The site on the phosphocarrier protein HPr from a Clostridia bacterium poses a mixed chemical problem. Its strands expose hydrophobic side chains that favor burial, but among and beside them lie acidic groups that are costly to cover without a polar partner. The binder is a nanobody, numbered sequentially along its chain. All structures and outcomes here are computed, so even the most plausible effect on binding remains unmeasured.

Target sequence: MIIRQLKIVNEAGLHARPAAMFVNLASKFKSSILVEKGDDVYNAKSLISILSSKIVKGDIINLIIEGEDEELAEKALTSLIENML

Starting nanobody: QVQLQESGGGLVQAGGSLRLSCAASRSRTVFLRVNWYRQPPGMQRELVATIRLSGSTDYADSVKGRFTISRDRARNTVYLQMNSLKPEDTGVYYCNARIVSFDSQPSEDYWGQGTQVTVSS

A model of the two together, with the target as the first chain:
Amino acid sequence: MIIRQLKIVNEAGLHARPAAMFVNLASKFKSSILVEKGDDVYNAKSLISILSSKIVKGDIINLIIEGEDEELAEKALTSLIENML
Amino acid sequence: QVQLQESGGGLVQAGGSLRLSCAASRSRTVFLRVNWYRQPPGMQRELVATIRLSGSTDYADSVKGRFTISRDRARNTVYLQMNSLKPEDTGVYYCNARIVSFDSQPSEDYWGQGTQVTVSS
């Protein structure tokens, strides 16, 4: 199990296209992937769940990842959040 | 069937130390938020310390500088280190936690049964 804390730096947060990109990437992994914000959790593989989180620029989130490909998932999602949104 | 179990309570002289532990019964769980509460004899239960998944902590003014809340993710355990104990710290200490399970169980709040701390003068 991996827990990775990240700060959201992109202007749109996890809304619209960034949310779709994040969910699409998360869905490629076999691991269970949750996003934690403010004591609530959201399913990283559900676009509706991620949109309901209302994650914006400046928010601190935790990725909670467990499964056989958890290390690959963590690296890919961290890279997406930090470099490509 | 997630259960919280407190441990580490006991009798200690003033100025001494105790370390309380709060553990979940299942290893596939994550503590999102953990609170320590205490109930002094004949008084209301009061919040003592909080730790969040982010690592942020908060303390009651009465314990700042003496108590430290921490997390050991390898053991899936949260600790309350209590130093420089005073008779006023006497009470039943409760662990309260918001926990998520990867078995698609929604996050829920749980309470432990409590552990007695008695500080003699």
């Amino acid at each position: 199990m991996i827990i990775r804390q990240l700060k959201i730096v992109n202007e749109a947060g996890l809304h619209a296209r960034p949310a779709a990109m994040f969910v699409n990437l998360a869905s490629k992994f076999k691991s269970s992937i949750l996003v934690e914000k403010g004591d609530d959790v959201y399913n990283a593989k559900s676009l509706i769940s991620i949109l309901s989180s209302k994650i914006v620029k400046g928010d601190i989130i935790n990725l909670i990842i467990e499964g056989e490909d958890e290390e690959l998932a963590e690296k890919a999602l961290t890279s997406l959040i930090e470099n490509m949104l | 069937q997630v259960q919280l179990q407190e441990s580490g309570g006991g009798l200690v002289q003033a100025g001494g130390s105790l370390r309380l532990s709060c553990a979940a019964s299942r290893s596939r769980t994550v503590f999102l938020r953990v609170n320590w509460y205490r109930q002094p004899p004949g008084m209301q239960r009061e919040l003592v310390a909080t730790i969040r998944l982010s690592g942020s902590t908060d303390y009651a003014d009465s314990v700042k500088g003496r108590f430290t809340i921490s997390r050991d993710r390898a053991r899936n355990t949260v600790y309350l280190q209590m130093n420089s104990l005073k008779p006023e710290d006497t009470g039943v200490y409760y662990c309260n936690a918001r926990i998520v399970s990867f078995d698609s169980q929604p996050s829920e709040d749980y309470w432990g049964q409590g552990t007695q701390v008695t500080v003699s003068s």

Each step makes one or more swaps in the template, the best design so far. Swaps are always in the binder, and target residues are marked as such.

The first step is R52N/L53R/R98K, which would seem to leave predicted affinity far lower. In the template, CDR2's L53 rests on target I3, E36, N62 and I64, while R52 only grazes target D39. CDR3's R98 lies against D39 and hydrogen-bonds to its backbone. The variant has no reliable pose, so its contacts are unknown. A charge among the target's isoleucines is a plausible cost, as is losing arginine's reach at 98.

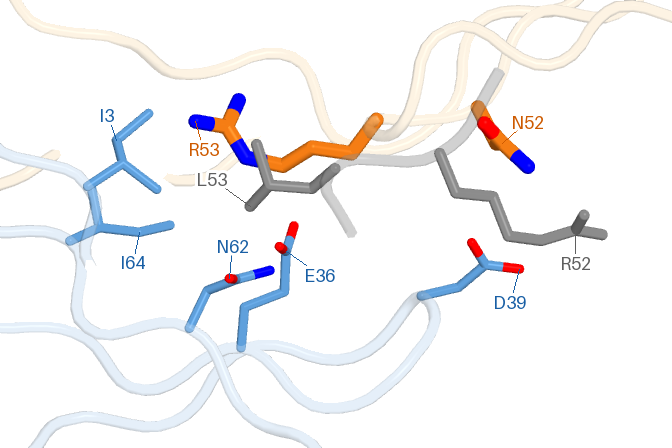
L53R and R52N near target I3, E36, D39, N62 and I64, with old side chains gray, new ones orange and target residues blue. Dashes in these pictures mark polar contacts in a single prediction; a bond that most other predictions lack is treated as absent in the text.

After R33N/L53E, the binder is predicted to hold on far more loosely than the template does, again without a trustworthy pose. Asparagine cannot keep the salt bridge from CDR1's R33 to target D39, and glutamate at 53 would bring an acid close to target E36. Either could explain the loss.

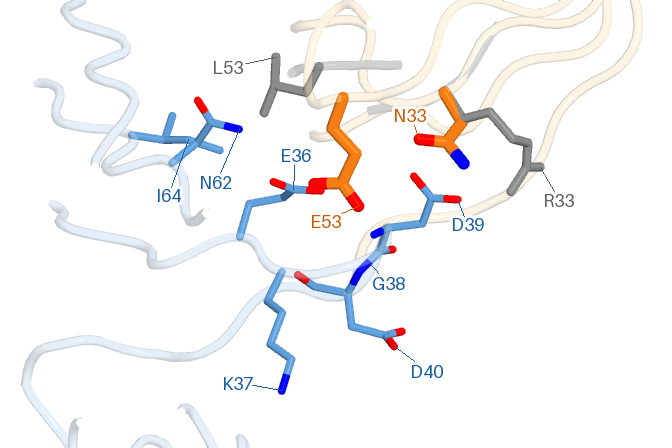
L53E and R33N laid onto the template's pose, near target E36, D39, D40, N62 and I64.

For R28G/L53I, the computed verdict is strongly destabilizing for binding, and the pose is unresolved. Glycine removes the salt bridge between CDR1's R28 and target E66. Isoleucine keeps 53 hydrophobic but branches nearer the backbone, which may fit the target's strands poorly.

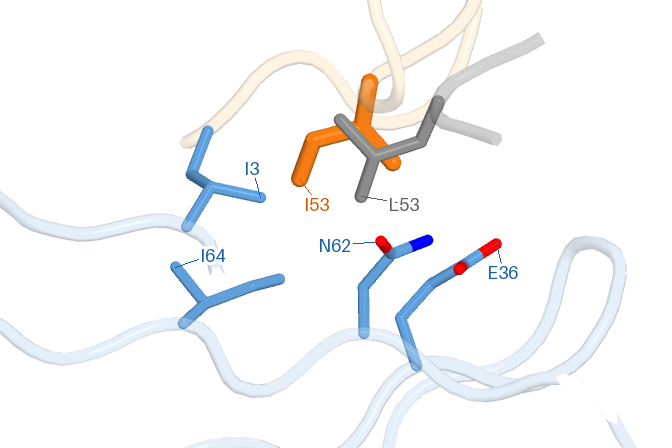
L53I beside target I3, E36, N62 and I64.

With R98G, the binder may well bind far less avidly, according to the prediction. No dependable pose remains, and this time one swap is responsible. Glycine has no side chain to lay against target D39 and may also loosen the base of CDR3.

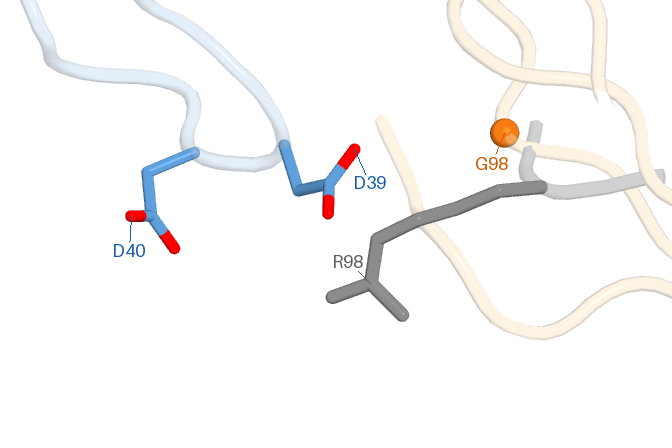
R98G beside target D39 and D40.

With the template as the baseline, R28K/L53R/F102Y sharply lowers predicted affinity. CDR3's F102 covers target M1, S32, L34, I64 and E66, and tyrosine adds a hydroxyl that would need a partner there. Lysine keeps the charge at 28, while 53 again trades leucine for a cation. With the pose uncertain, the blame cannot be divided.

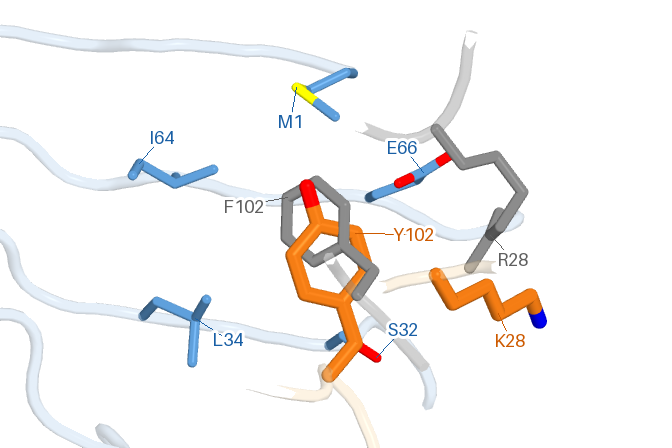
F102Y and R28K near target M1, S32, L34, I64 and E66.

Carrying F102L/Q105H/S107A, all in CDR3, the binder is expected to bind more readily. L102 touches only target M1 and E66, giving up much of the ring's coverage. H105, like the glutamine before it, has no steady partner, and A107 brushes target V41 where serine made no lasting contact. These contacts do not explain the gain. The variant becomes the template.

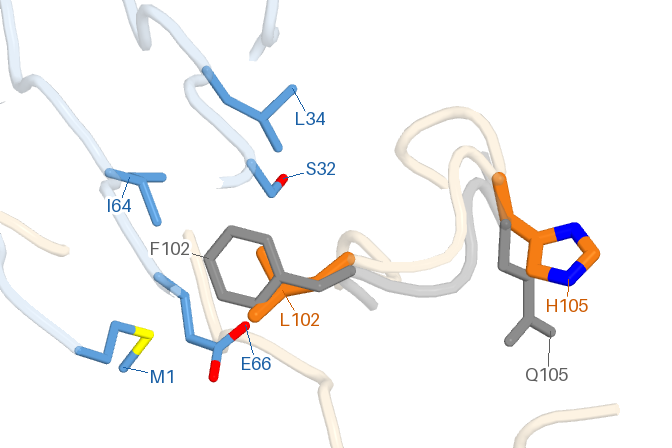
F102L and Q105H, with target M1, S32, L34, I64 and E66.

It would seem that S54L/P106E leaves predicted affinity higher. In CDR2, S54 only skims target Q5 and N62, whereas leucine settles onto I3 and Q5, plausibly extending the hydrophobic cover beside binder L53. In CDR3, E106 just reaches target V41, with which proline had no steady contact.

Elsewhere, binder R28 gains a hydrogen bond to target S32, and binder H105 now lies on target L34 and hydrogen-bonds to N43. Binder V30 loses its packing against target I64, as does binder R33 against target D39. Both swaps carry forward.

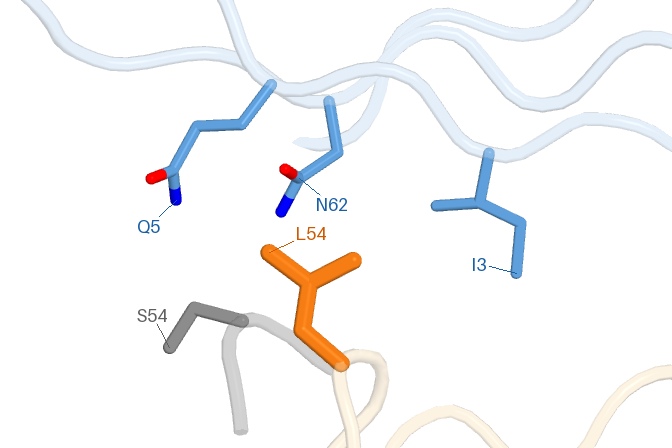
S54L beside target I3, Q5 and N62.

After R28I/L32V/R98P, the modelled hold is far looser than the template's, with no credible pose. Isoleucine cannot make R28's polar bonds to target S32 and E66, and valine shortens CDR1's L32, which rests on target V41. Proline replaces an R98 that by now both grips target D39 and forms a salt bridge with D40.

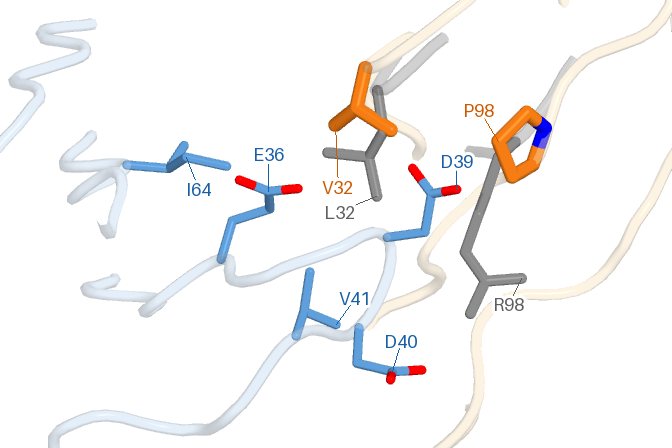
L32V and R98P laid onto the template's pose, near target E36, D39, D40, V41 and I64.

The computed verdict on R28L/L102V is strongly destabilizing for binding. Position 28 again loses its polar groups, and valine may be too short to reach target E66 as L102 does. The pose is too uncertain to check either idea.

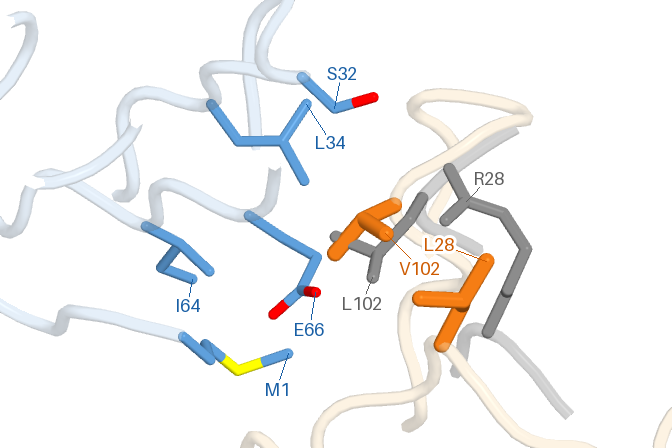
L102V and R28L near target M1, S32, L34, I64 and E66.

With R28G/E108G, the binder may well bind less avidly in the model. G28 loses the bonds to target S32 and E66, and binder R98 loses its salt bridge to target D40. Position 108 in CDR3 has no steady target contact before or after. Losing R28 is the more direct explanation, though a more flexible CDR3 could contribute.

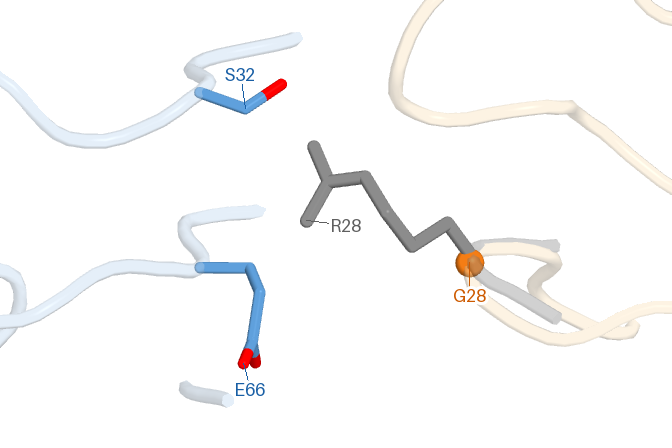
R28G beside target S32 and E66.

Against the template, R28E/V30A/L102F greatly lowers predicted affinity. E28 makes no lasting contact, consistent with repulsion from target E66, while CDR1's A30 still touches target M1 as valine did. F102 recovers its broad footprint and adds a backbone hydrogen bond to target S32. However, binder L32, L53 and R98 lose their links to target V41, E36 and D40, respectively. Wider coverage at one position does not rescue this combination.

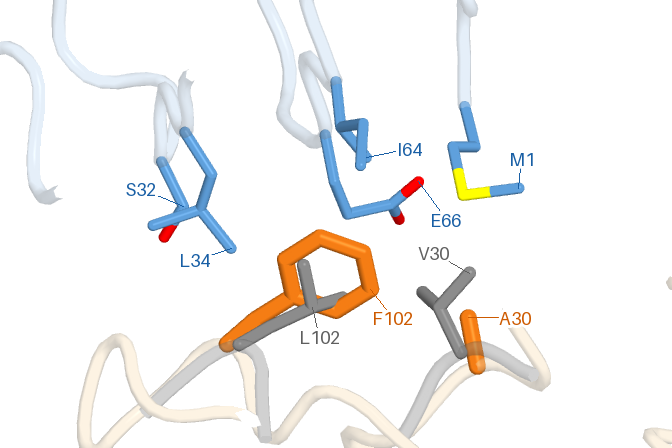
L102F and V30A near target M1, S32, L34, I64 and E66.

Carrying V100A, the binder is expected to bind more readily. This CDR3 valine lies on target L34 and V41, and alanine keeps only V41. Its neighbors gain packing: binder L102 on target L34, binder V30 on target I64, and binder L32 on target E36. The smaller side chain may let the loops seat better. The gain comes despite losing binder R28's salt bridge to target E66 and binder H105's hydrogen bond to target N43. This is the new template.

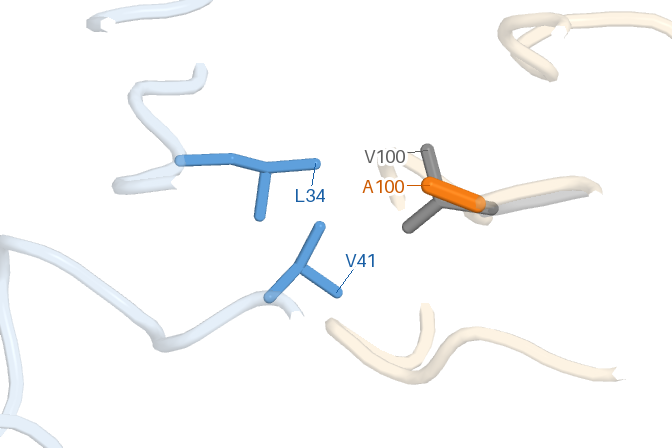
V100A beside target L34 and V41.

It would seem that R98E leaves predicted affinity far lower. Arginine hydrogen-bonds to the backbone of target D39, packs against that residue and pairs with D40, whereas glutamate hardly meets D39. Binder L32 and L53 also come away from target E36. Together with R98G, this suggests that the acidic edge wants a long, positive hydrogen-bond donor.

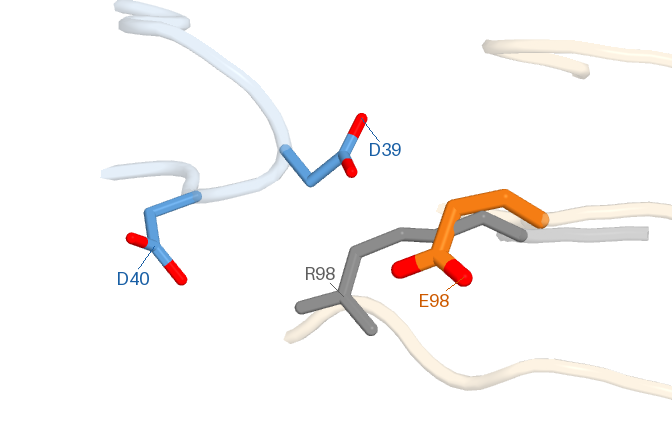
R98E beside target D39 and D40.

After E106K, the binder is predicted to hold on about as tightly as the template, which stays in place. Both side chains merely graze target V41. Charge seems to matter little here, so the earlier gain from S54L/P106E probably owes little to the acid itself.

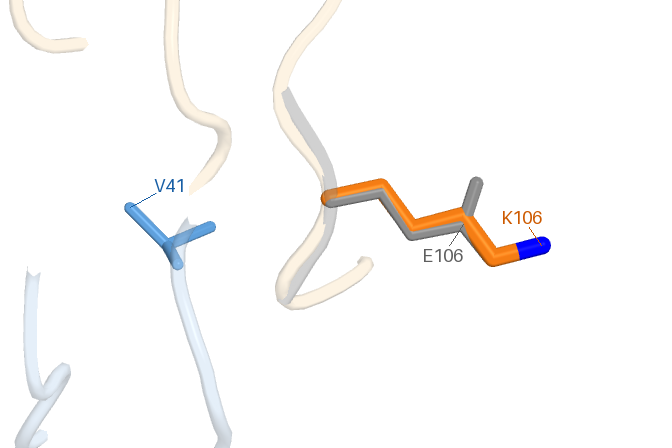
E106K beside target V41.

For L53E/L102K, the computed verdict is strongly destabilizing for binding, and no pose can be trusted. Both swaps put charge where leucine covers partly hydrophobic ground: 53 on target I3 and I64, and 102 on target L34. Any attraction between the lysine and target E66 appears insufficient to compensate.

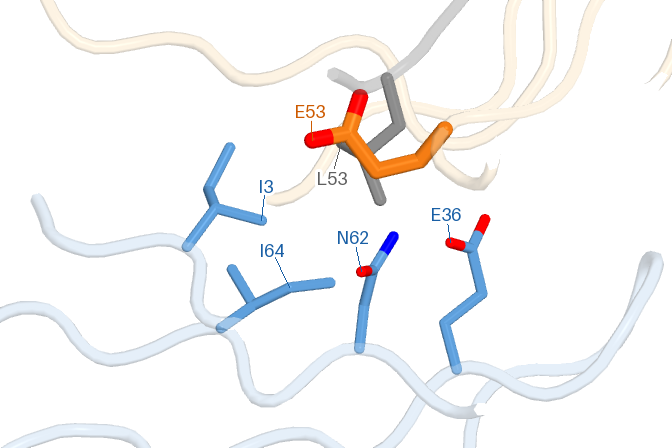
L53E beside target I3, E36, N62 and I64.

With R33H/R98H/H105Q, the binder may well bind less avidly, as modelled. H33 loses the salt bridge to target D39. H98 keeps the packing and backbone hydrogen bond at target D39 but loses the pairing with D40. Q105 retains histidine's contacts with target L34 and N43 and adds a hydrogen bond to N43, while binder A107 settles on target V41. Histidine is mostly neutral, so the lost charge pairs probably outweigh these additions.

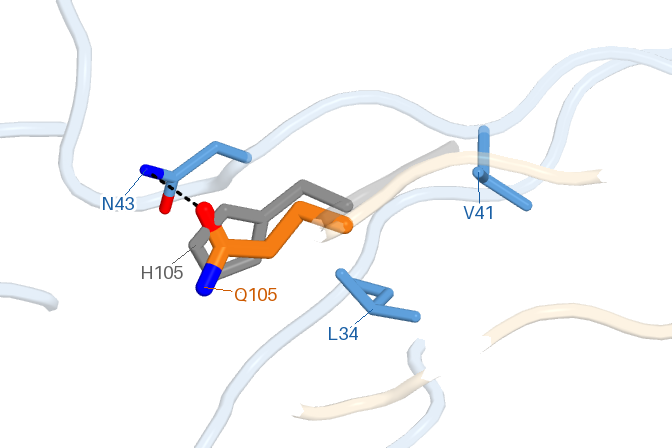
H105Q beside target L34, V41 and N43.

The best design overall carries S54L/V100A/F102L/Q105H/P106E/S107A. It is predicted to bind far better than the starting nanobody, with a confidently modelled interface.

Final nanobody: QVQLQESGGGLVQAGGSLRLSCAASRSRTVFLRVNWYRQPPGMQRELVATIRLLGSTDYADSVKGRFTISRDRARNTVYLQMNSLKPEDTGVYYCNARIASLDSHEAEDYWGQGTQVTVSS

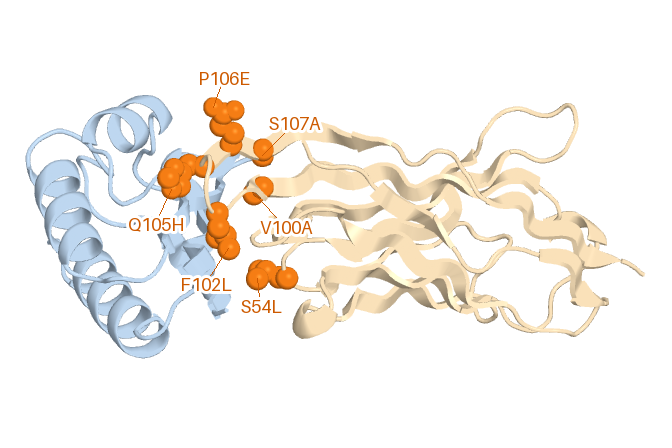
The final complex, with the target pale blue, the binder pale orange and side chains that differ from the start as orange spheres.

The predictions favor hydrophobic cover over the target's strands and positive charge at its acidic edge. The clearest requirement is binder R98, facing target D39 and D40, where glycine or glutamate alone is very costly. Binder R33 adds a salt bridge to target D39. Binder R28, hydrogen-bonded to target S32, also looks worth keeping, although its bridge to E66 appears dispensable.

On the strands, the predictions favor binder leucines at 53 and 54 over target I3, at 32 over target V41, and at 102 over target L34 alongside H105. Binder V30 covers target M1 and I64, and framework R73 also rests on target I3. Position 100 prefers alanine to valine, while 106 accepts either charge. Avoid acids facing the target's acids, charges at 53 or 102, and bulk added merely for coverage. Every design that changes 28 or 53 fares worse, but those swaps always come with others, so the case for keeping them is less direct than for R98.